# Nanobody variants against a Campylobacter RelE/ParE toxin

The target was the RelE/ParE family toxin component of a Campylobacter toxin-antitoxin system.

Target sequence, possibly one domain of the protein: MVIRRTARFNLELKAVFDFIAKDSPSRAQGFISKLLDAVELLSDNPRLGRAITDDKRELIAKGYVIPYLIDKDAIKLLGIYKANEWEA

Starting nanobody (VHH), numbered sequentially rather than by an antibody scheme: AVQLQASGGGFVQPGGSLRLSCAASGFVFGMYAMGWFRQAPGKEREFVSAILRNGRSTYYADSVKGRFTISRDNSKNTVYLQMNSLRAEDTATYYCAASDSMSRNYTGEGLYNYWGQGTQVTVSS

Structure prediction before any mutation:
């Protein structure tokens, strides 16, 4: 399955990158690369995250929660939040 | 705002070389796949090459394999296309593009979210 990023996900991903990059752009690159590697597992395992609703799931990776939709032949990443800032 | 600025085009004789550059801003460059497409006058825009975010996974159209090399420098937010052994058939406007999709196939234009203005390459004697 293809994985698509929403504008919201990209904005929130950039915020995570920028926060780490203040001290170390190299560390920021490495962290985000590993986070996206974990997200890529959804391509072959779309139900890997826990179910929230019929079509919405969330993946927990590297201290972040990534809600997503499974929509036909694609996965749509909806956002990225710290694990302790979850909103129901 | 996202910007992709392609440069390095020009006039060159058959058998010559050019290096195209595409400078990116407004997004985290290292988290995007980058691609090159080209369009000759009166023709459909076609895939040339792509490079994934890790900088090692590369793809080439059959017509350019062995002659063109794609590379990226994430510290400079730039993707490159080294074009060797140029032919008249390579004459086109070359466009760089960025994709935030995670896919096994990057040849489709629909996977690319952002597009540069293009740079002209003309191969003529």
């Amino acid at each position: 399955m293809v994985i698509r990023r929403t504008a919201r996900f990209n904005l929130e991903l950039k915020a995570v990158f920028d926060f780490i990059a203040k001290d170390s752009p190299s560390r920021a690159q490495g962290f985000i690369s590993k986070l996206l590697d974990a997200v890529e597992l959804l391509s072959d395992n779309p139900r890997l995250g826990r179910a929230i609703t019929d079509d919405k799931r969330e993946l927990i990776a590297k201290g972040y929660v990534i809600p997503y939709l499974i929509d036909k032949d694609a996965i749509k990443l909806l956002g990225i939040y710290k694990a302790n800032e979850w909103e129901a | 705002a996202v910007q992709l600025q392609a440069s390095g085009g020009g006039f060159v004789q058959p058998g010559g070389s050019l290096r195209l550059s595409c400078a990116a801003s407004g997004f985290v460059f290292g988290m995007y796949a980058m691609g090159w497409f080209r369009q000759a006058p009166g023709k459909e825009r076609e895939f040339v090459s792509a490079i994934l975010r890790n900088g090692r996974s590369t793809y080439y159209a059959d017509s350019v394999k062995g002659r063109f090399t794609i590379s990226r420098d994430n510290s400079k937010n730039t993707v490159y296309l080294q074009m060797n052994s140029l032919r008249a058939e390579d004459t086109a406007t070359y466009y760089c593009a960025a994709s935030d999709s995670m896919s096994r196939n990057y040849t489709g234009e629909g996977l690319y979210n952002y597009w540069g203005q293009g740079t002209q390459v003309t191969v003529s004697s």

None of these binders was made or assayed, so every structure and effect on binding is a prediction.

## Arg104Asn

Arg104Asn, in the binder's CDR3, was predicted to be tolerated, with no clear gain or loss. Arginine had formed a salt bridge with Asp44 on a target helix, whereas the shorter, neutral asparagine made no lasting contact. The bridge therefore seemed to contribute little, as is common for charge pairs that water can reach. The starting design remained the running best.

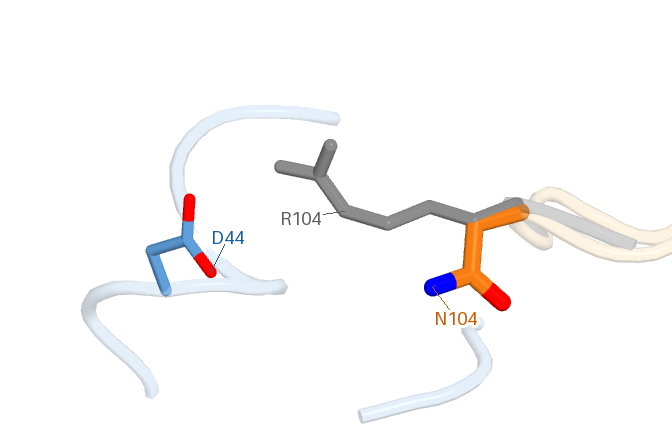
Arg104Asn is shown with target Asp44, with the old side chain in gray, the new one in orange and the target residue in blue. These views use one predicted model apiece and draw its polar contacts as dashes; the text follows the consensus of the predictions, so the two can differ.

## Met31Glu

With Met31Glu in CDR1, the modelled interaction got much weaker. Methionine had rested against the target's helical Ile32 and Leu36 and made a backbone hydrogen bond to target Arg5. The variant could not be placed reliably on the target and was dropped. A plausible cause was the cost of stripping water from a carboxylate beside hydrophobic side chains.

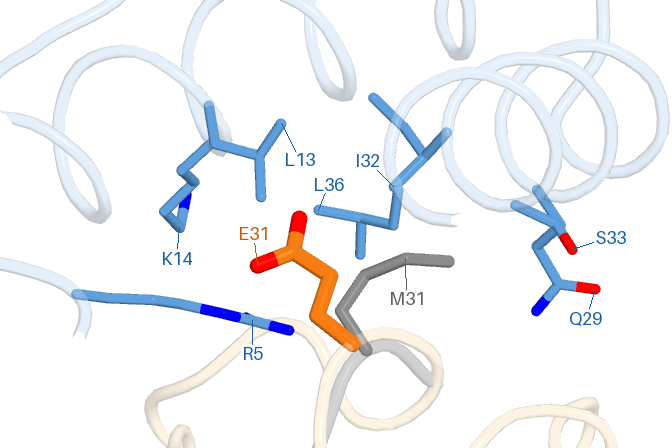
Met31Glu is shown among target residues including Arg5, Leu13, Ile32 and Leu36.

## Arg53Lys/Ser101Asn

The pair Arg53Lys/Ser101Asn was predicted to weaken binding and was not kept. In CDR2, Arg53 had hydrogen-bonded to target Ser33, lain against Leu36 and formed salt bridges with Asp37 and Glu40. In CDR3, Ser101 had only grazed the target strand at Val2, Ile3 and Arg4. Lysine retains the charge but lacks arginine's broad array of hydrogen-bond donors, which may have mattered. However, the variant's binding geometry was uncertain, and neither substitution could be blamed alone.

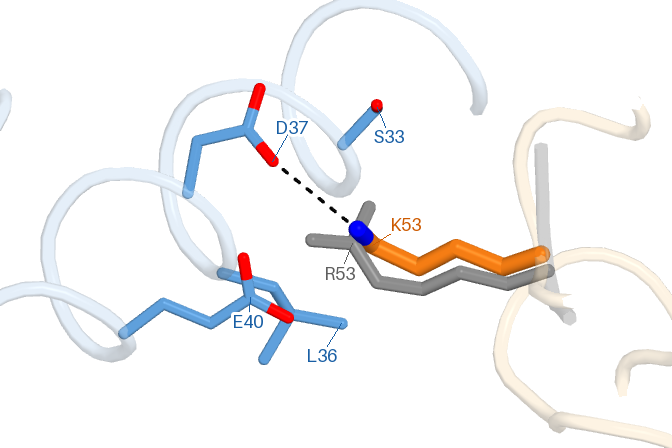
Arg53Lys is shown with target Ser33, Leu36, Asp37 and Glu40.

## Ser103Trp

Ser103Trp in CDR3 was predicted to be highly damaging. The small serine had made only glancing contact with target Val2, and with tryptophan no dependable arrangement of the complex emerged. The large, rigid ring may have been hard to fit next to binder Met102, whose backbone paired with that of target Ile3. The running best was unchanged.

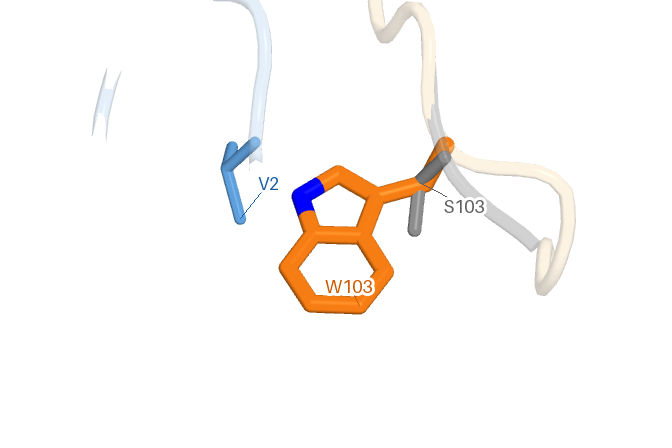
Ser103Trp is shown beside target Val2.

## Met31Asp

Met31Asp was predicted to weaken binding severely and was set aside. In place of methionine's packing against target Ile32 and Leu36, the model offered no trustworthy docking position. Acids of two lengths had now fared alike at this CDR1 site, suggesting that the problem lay in the negative charge or the lost hydrophobic surface rather than in reach.

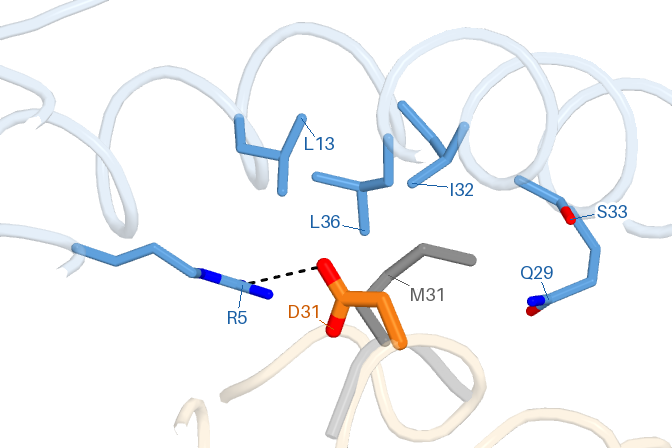
Met31Asp is shown with target Arg5, Leu13, Gln29, Ile32, Ser33 and Leu36.

## Asp100Glu

Asp100Glu, in CDR3, made the modelled interaction weaker. Like aspartate, glutamate lay against target Arg5, made a backbone hydrogen bond to it and hydrogen-bonded to target Asn10. Elsewhere, binder Ser103 gained packing against target Val2, while binder Val28 lost its contact with target Lys14. The extra methylene may have shifted the binder in order to preserve the same bonds, although the contacts gave no firm explanation. Aspartate was retained.

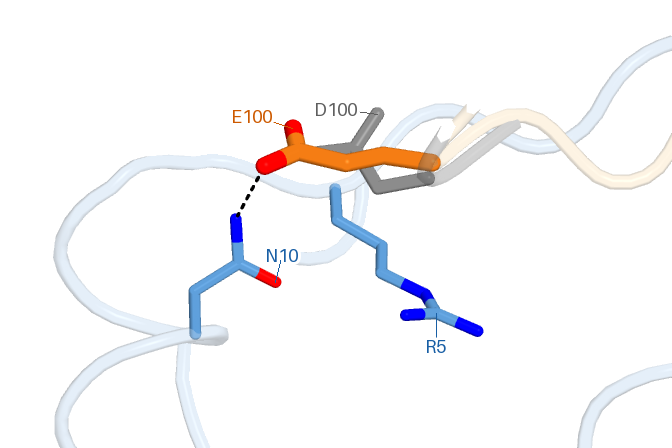
Asp100Glu is shown with target Arg5 and Asn10.

## Gly30Glu/Ser101Lys

Together, Gly30Glu/Ser101Lys were predicted to be damaging. Gly30 in CDR1 had made no persistent target contact, and Ser101 had merely brushed the target strand from Val2 to Arg4. The variant had no well-defined placement. Lysine might have been repelled by target Arg4, or glutamate might have suited CDR1 poorly, but the two effects could not be separated. Neither substitution was carried forward.

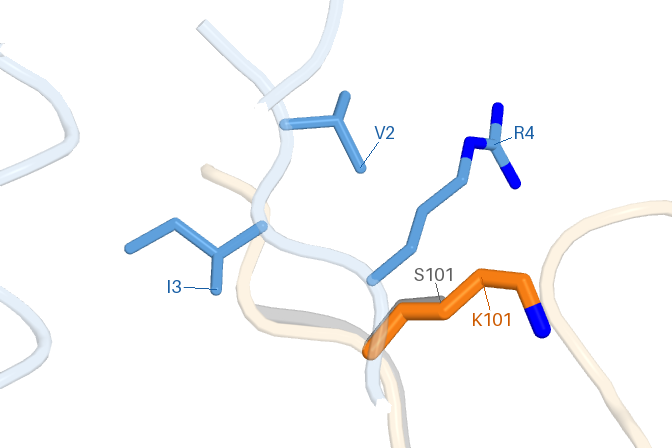
Ser101Lys is shown alongside target Val2, Ile3 and Arg4.

## Gly30Arg/Ser103Thr

For Gly30Arg/Ser103Thr, the modelled interaction got weaker, leaving the starting design as the running best. Gly30 had lacked a steady partner, and Ser103 had only skimmed target Val2. Arginine added a long, charged side chain to CDR1, while threonine added just a methyl group to CDR3. The larger change was the likelier culprit, but the complex was too uncertain to confirm this.

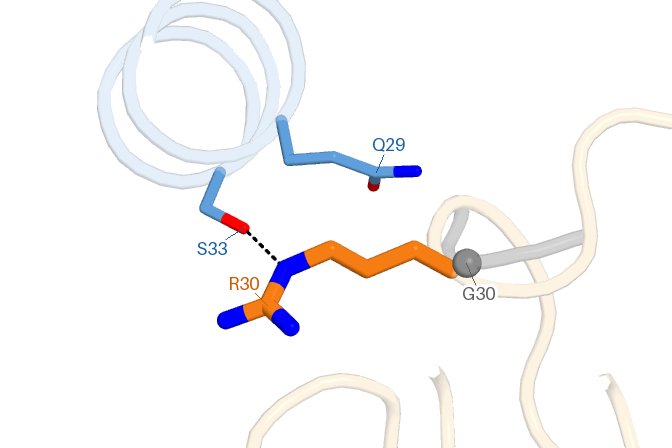
Gly30Arg is shown with target Gln29 and Ser33.

## Arg53His

Arg53His in CDR2 was predicted to strengthen binding greatly, and this variant became the running best. Histidine gave up arginine's salt bridges to target Asp37 and Glu40, instead lying against Ser33 and Leu36 and hydrogen-bonding to Asp37. CDR1 contacts changed too: binder Gly30 gained a backbone hydrogen bond to target Gln29, and binder Met31 ceased to pack against target Ile32 and Leu36.

A compact ring that can both pack and hydrogen-bond apparently suited this helical surface better than a long, flexible cation. Nearby acidic residues did not make a positive charge the best choice.

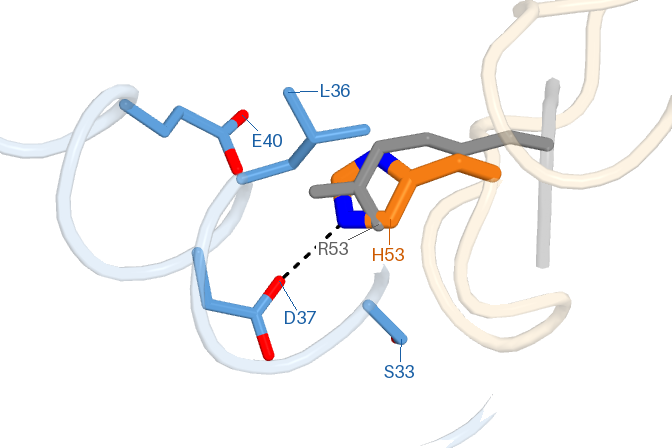
Arg53His is shown against target Ser33, Leu36, Asp37 and Glu40.

## Gly30Val/Ser103Thr

Added to the His53 design, Gly30Val/Ser103Thr was predicted to be highly advantageous, and both substitutions joined the running best. Where glycine had offered a backbone hydrogen bond to target Gln29, valine nestled against target Phe17, Ile32 and Ser33. Threonine turned serine's marginal contact with target Val2 into packing. Elsewhere, binder Asn54 gained a hydrogen bond and binder Arg56 a salt bridge to target Asp37, while framework Asn74 made a backbone hydrogen bond to target Gln29.

Both small, branched side chains plausibly filled space beside nonpolar target groups. Thr103 had also accompanied Arg30, which hinted that the choice at position 30 mattered, but position 53 differed between those variants as well. The credit thus belonged to the pair.

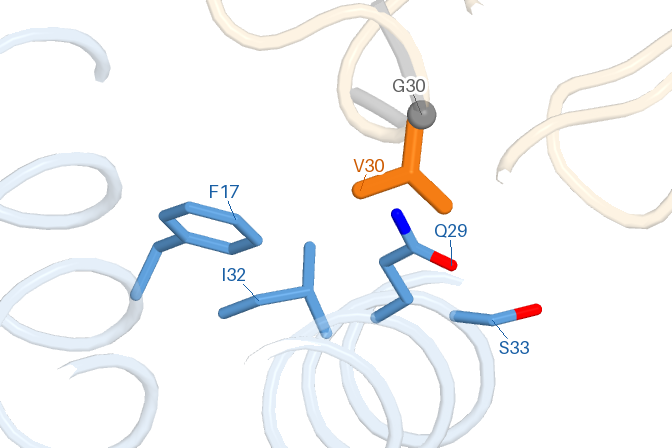
Gly30Val is shown among target Phe17, Gln29, Ile32 and Ser33.

## Leu52Asn

With Leu52Asn in CDR2, the modelled interaction got stronger. Leucine had scarcely reached target Glu40, whereas asparagine hydrogen-bonded to it, and neighboring binder His53 gained packing against target Asp37. An amide was probably a better partner for the carboxylate than a hydrocarbon of similar size. The gain came despite lost contacts between binder Val30 and target Phe17, binder Met102 and target Val39, and the loss of binder Asn74's backbone hydrogen bond to target Gln29. Asn52 was carried into the running best.

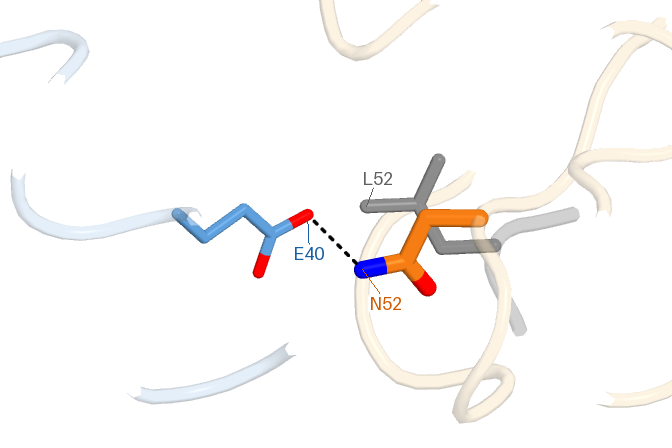
Leu52Asn is shown beside target Glu40.

## Val30Gly/Asn54Asp

Val30Gly/Asn54Asp was predicted to weaken binding and was discarded. Valine's packing against target Gln29, Ile32 and Ser33 gave way to faint contacts from glycine. In CDR2, Asn54's hydrogen bond to target Asp37 was replaced by two negative charges in close proximity. Binder Asn52 also lost its hydrogen bond to target Glu40, and binder His53 lost those to target Asp37 and the Ser33 backbone. Lost packing and charge repulsion could each have contributed.

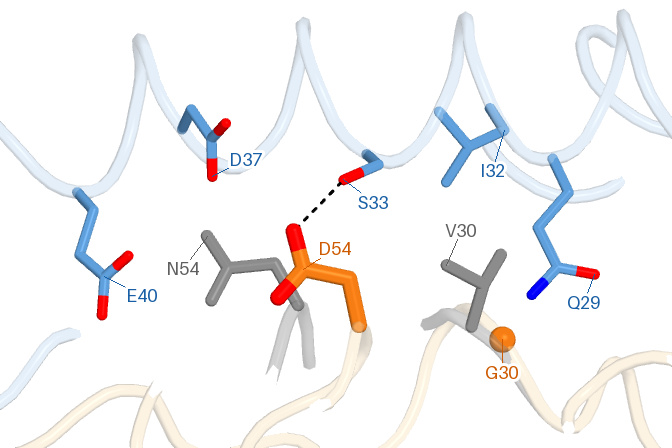
Val30Gly/Asn54Asp is shown with target Gln29, Ile32, Ser33, Asp37 and Glu40.

## Asp100Gly/Thr103Arg

The CDR3 pair Asp100Gly/Thr103Arg was predicted to be severely damaging. Glycine preserved the backbone hydrogen bond to target Arg5 but lost aspartate's packing against it and the hydrogen bond to target Asn10. Arginine, like threonine, lay against target Val2, and binder Met102 regained contact with target Val39. The lost contacts pointed toward position 100, where glycine could also have loosened the loop, though a cost from the bulky arginine could not be excluded. The running best stood.

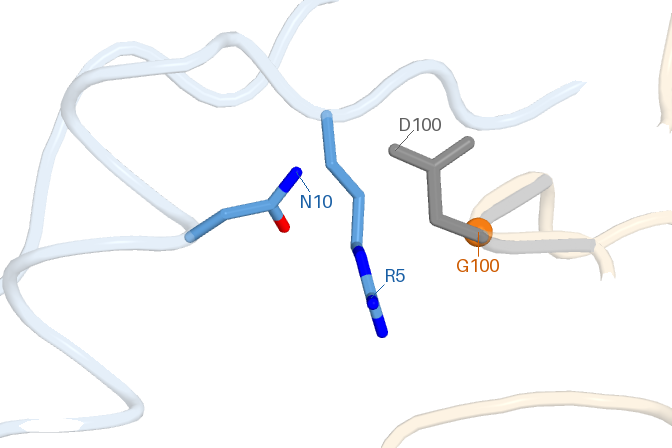
Asp100Gly is shown with target Arg5 and Asn10.

## Ser101Ile

Ser101Ile left the modelled interaction essentially unchanged. Serine had lightly touched target Ile3 and Arg4, and isoleucine extended that loose contact to Val2 without packing firmly. The added hydrophobic bulk apparently found no pocket to fill at this CDR3 position, and serine stayed.

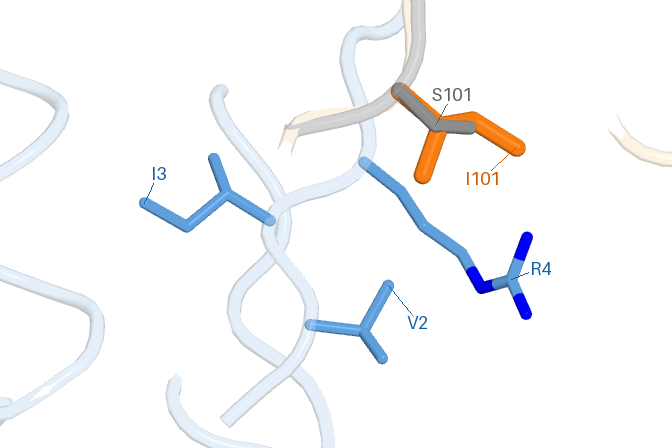
Ser101Ile is shown alongside target Val2, Ile3 and Arg4.

## Arg104Lys

Arg104Lys was predicted to be tolerated, but offered no clear advantage and was not adopted. Lysine maintained the salt bridge to target Asp44, and binder His53 gained a hydrogen bond to the backbone of target Asp37. The two cations appeared interchangeable here, consistent with the earlier indifference to asparagine.

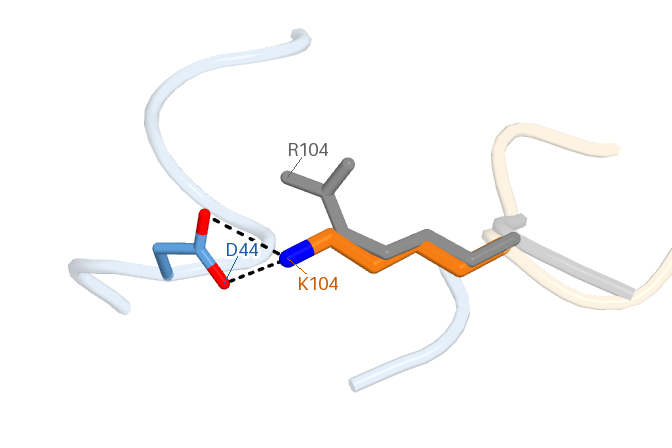
Arg104Lys is shown beside target Asp44.

## Arg104His

Arg104His had little effect on predicted binding, so the running best kept arginine. Histidine exchanged the salt bridge with target Asp44 for a hydrogen bond. A salt bridge, a hydrogen bond and no steady contact had all given similar outcomes, suggesting that this position carried little of the interface.

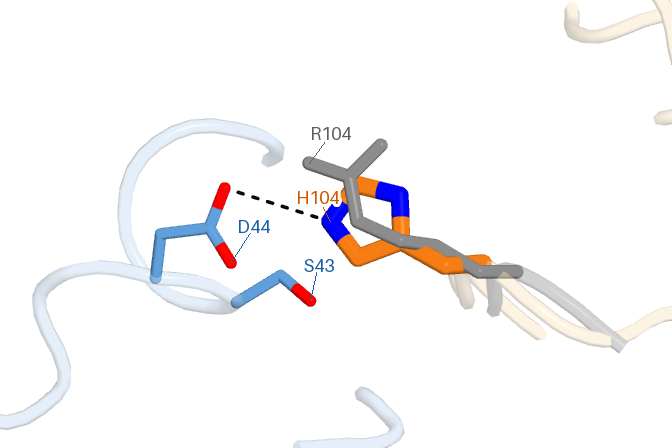
Arg104His is shown with target Ser43 and Asp44.

## Gly30Val/Leu52Asn/Arg53His/Ser103Thr

The best design overall combined Gly30Val/Leu52Asn/Arg53His/Ser103Thr. Its modelled interaction was much stronger than that of the starting design, and its interface was predicted with confidence.

Final sequence: AVQLQASGGGFVQPGGSLRLSCAASGFVFVMYAMGWFRQAPGKEREFVSAINHNGRSTYYADSVKGRFTISRDNSKNTVYLQMNSLRAEDTATYYCAASDSMTRNYTGEGLYNYWGQGTQVTVSS

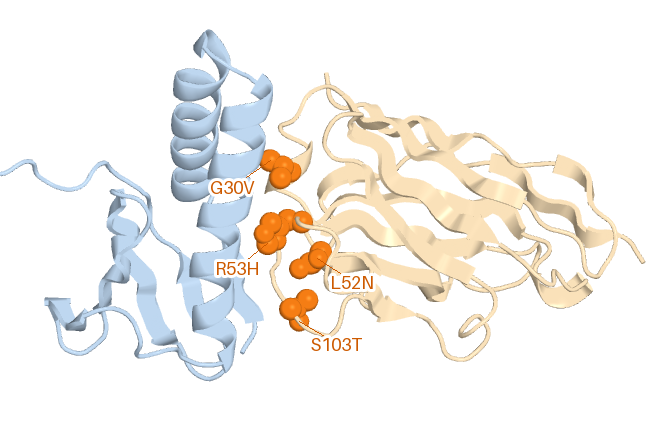
The whole final complex is shown with the target in pale blue, the binder in pale orange and the side chains that differ from the start as orange spheres.

## What the target wants from a binder

Along the target helix bearing Ser33, Leu36, Asp37 and Glu40, the predictions favored compact hydrogen-bonding side chains in CDR2. His53 had the strongest support from a single substitution, followed by Asn52 opposite target Glu40. Binder Asn54 and Arg56 both engaged target Asp37, and an acid at position 54 appeared unfavorable, though it was only tried in a pair.

In CDR1, the predictions favored nonpolar side chains. In the final model, binder Val28 lay against target Lys14 and Phe17, binder Val30 against target Gln29, Ile32 and Ser33, and binder Met31 against target Asn10, Leu13 and Lys14. Acids at position 31 were strongly disfavored in the starting design, and both pairs that put a charge at position 30 weakened predicted binding.

In CDR3, the predictions favored aspartate at position 100, facing target Arg5 and Asn10, where even glutamate was a poorer fit. Binder Met102 paired its backbone with target Ile3 and packed against Leu36 and Glu40, but was never varied. A small residue such as threonine seemed to suit position 103, whereas tryptophan was strongly disfavored. Position 101 accepted isoleucine and position 104 accepted every replacement tried, making them the likeliest places to allow change, though neither improved predicted binding.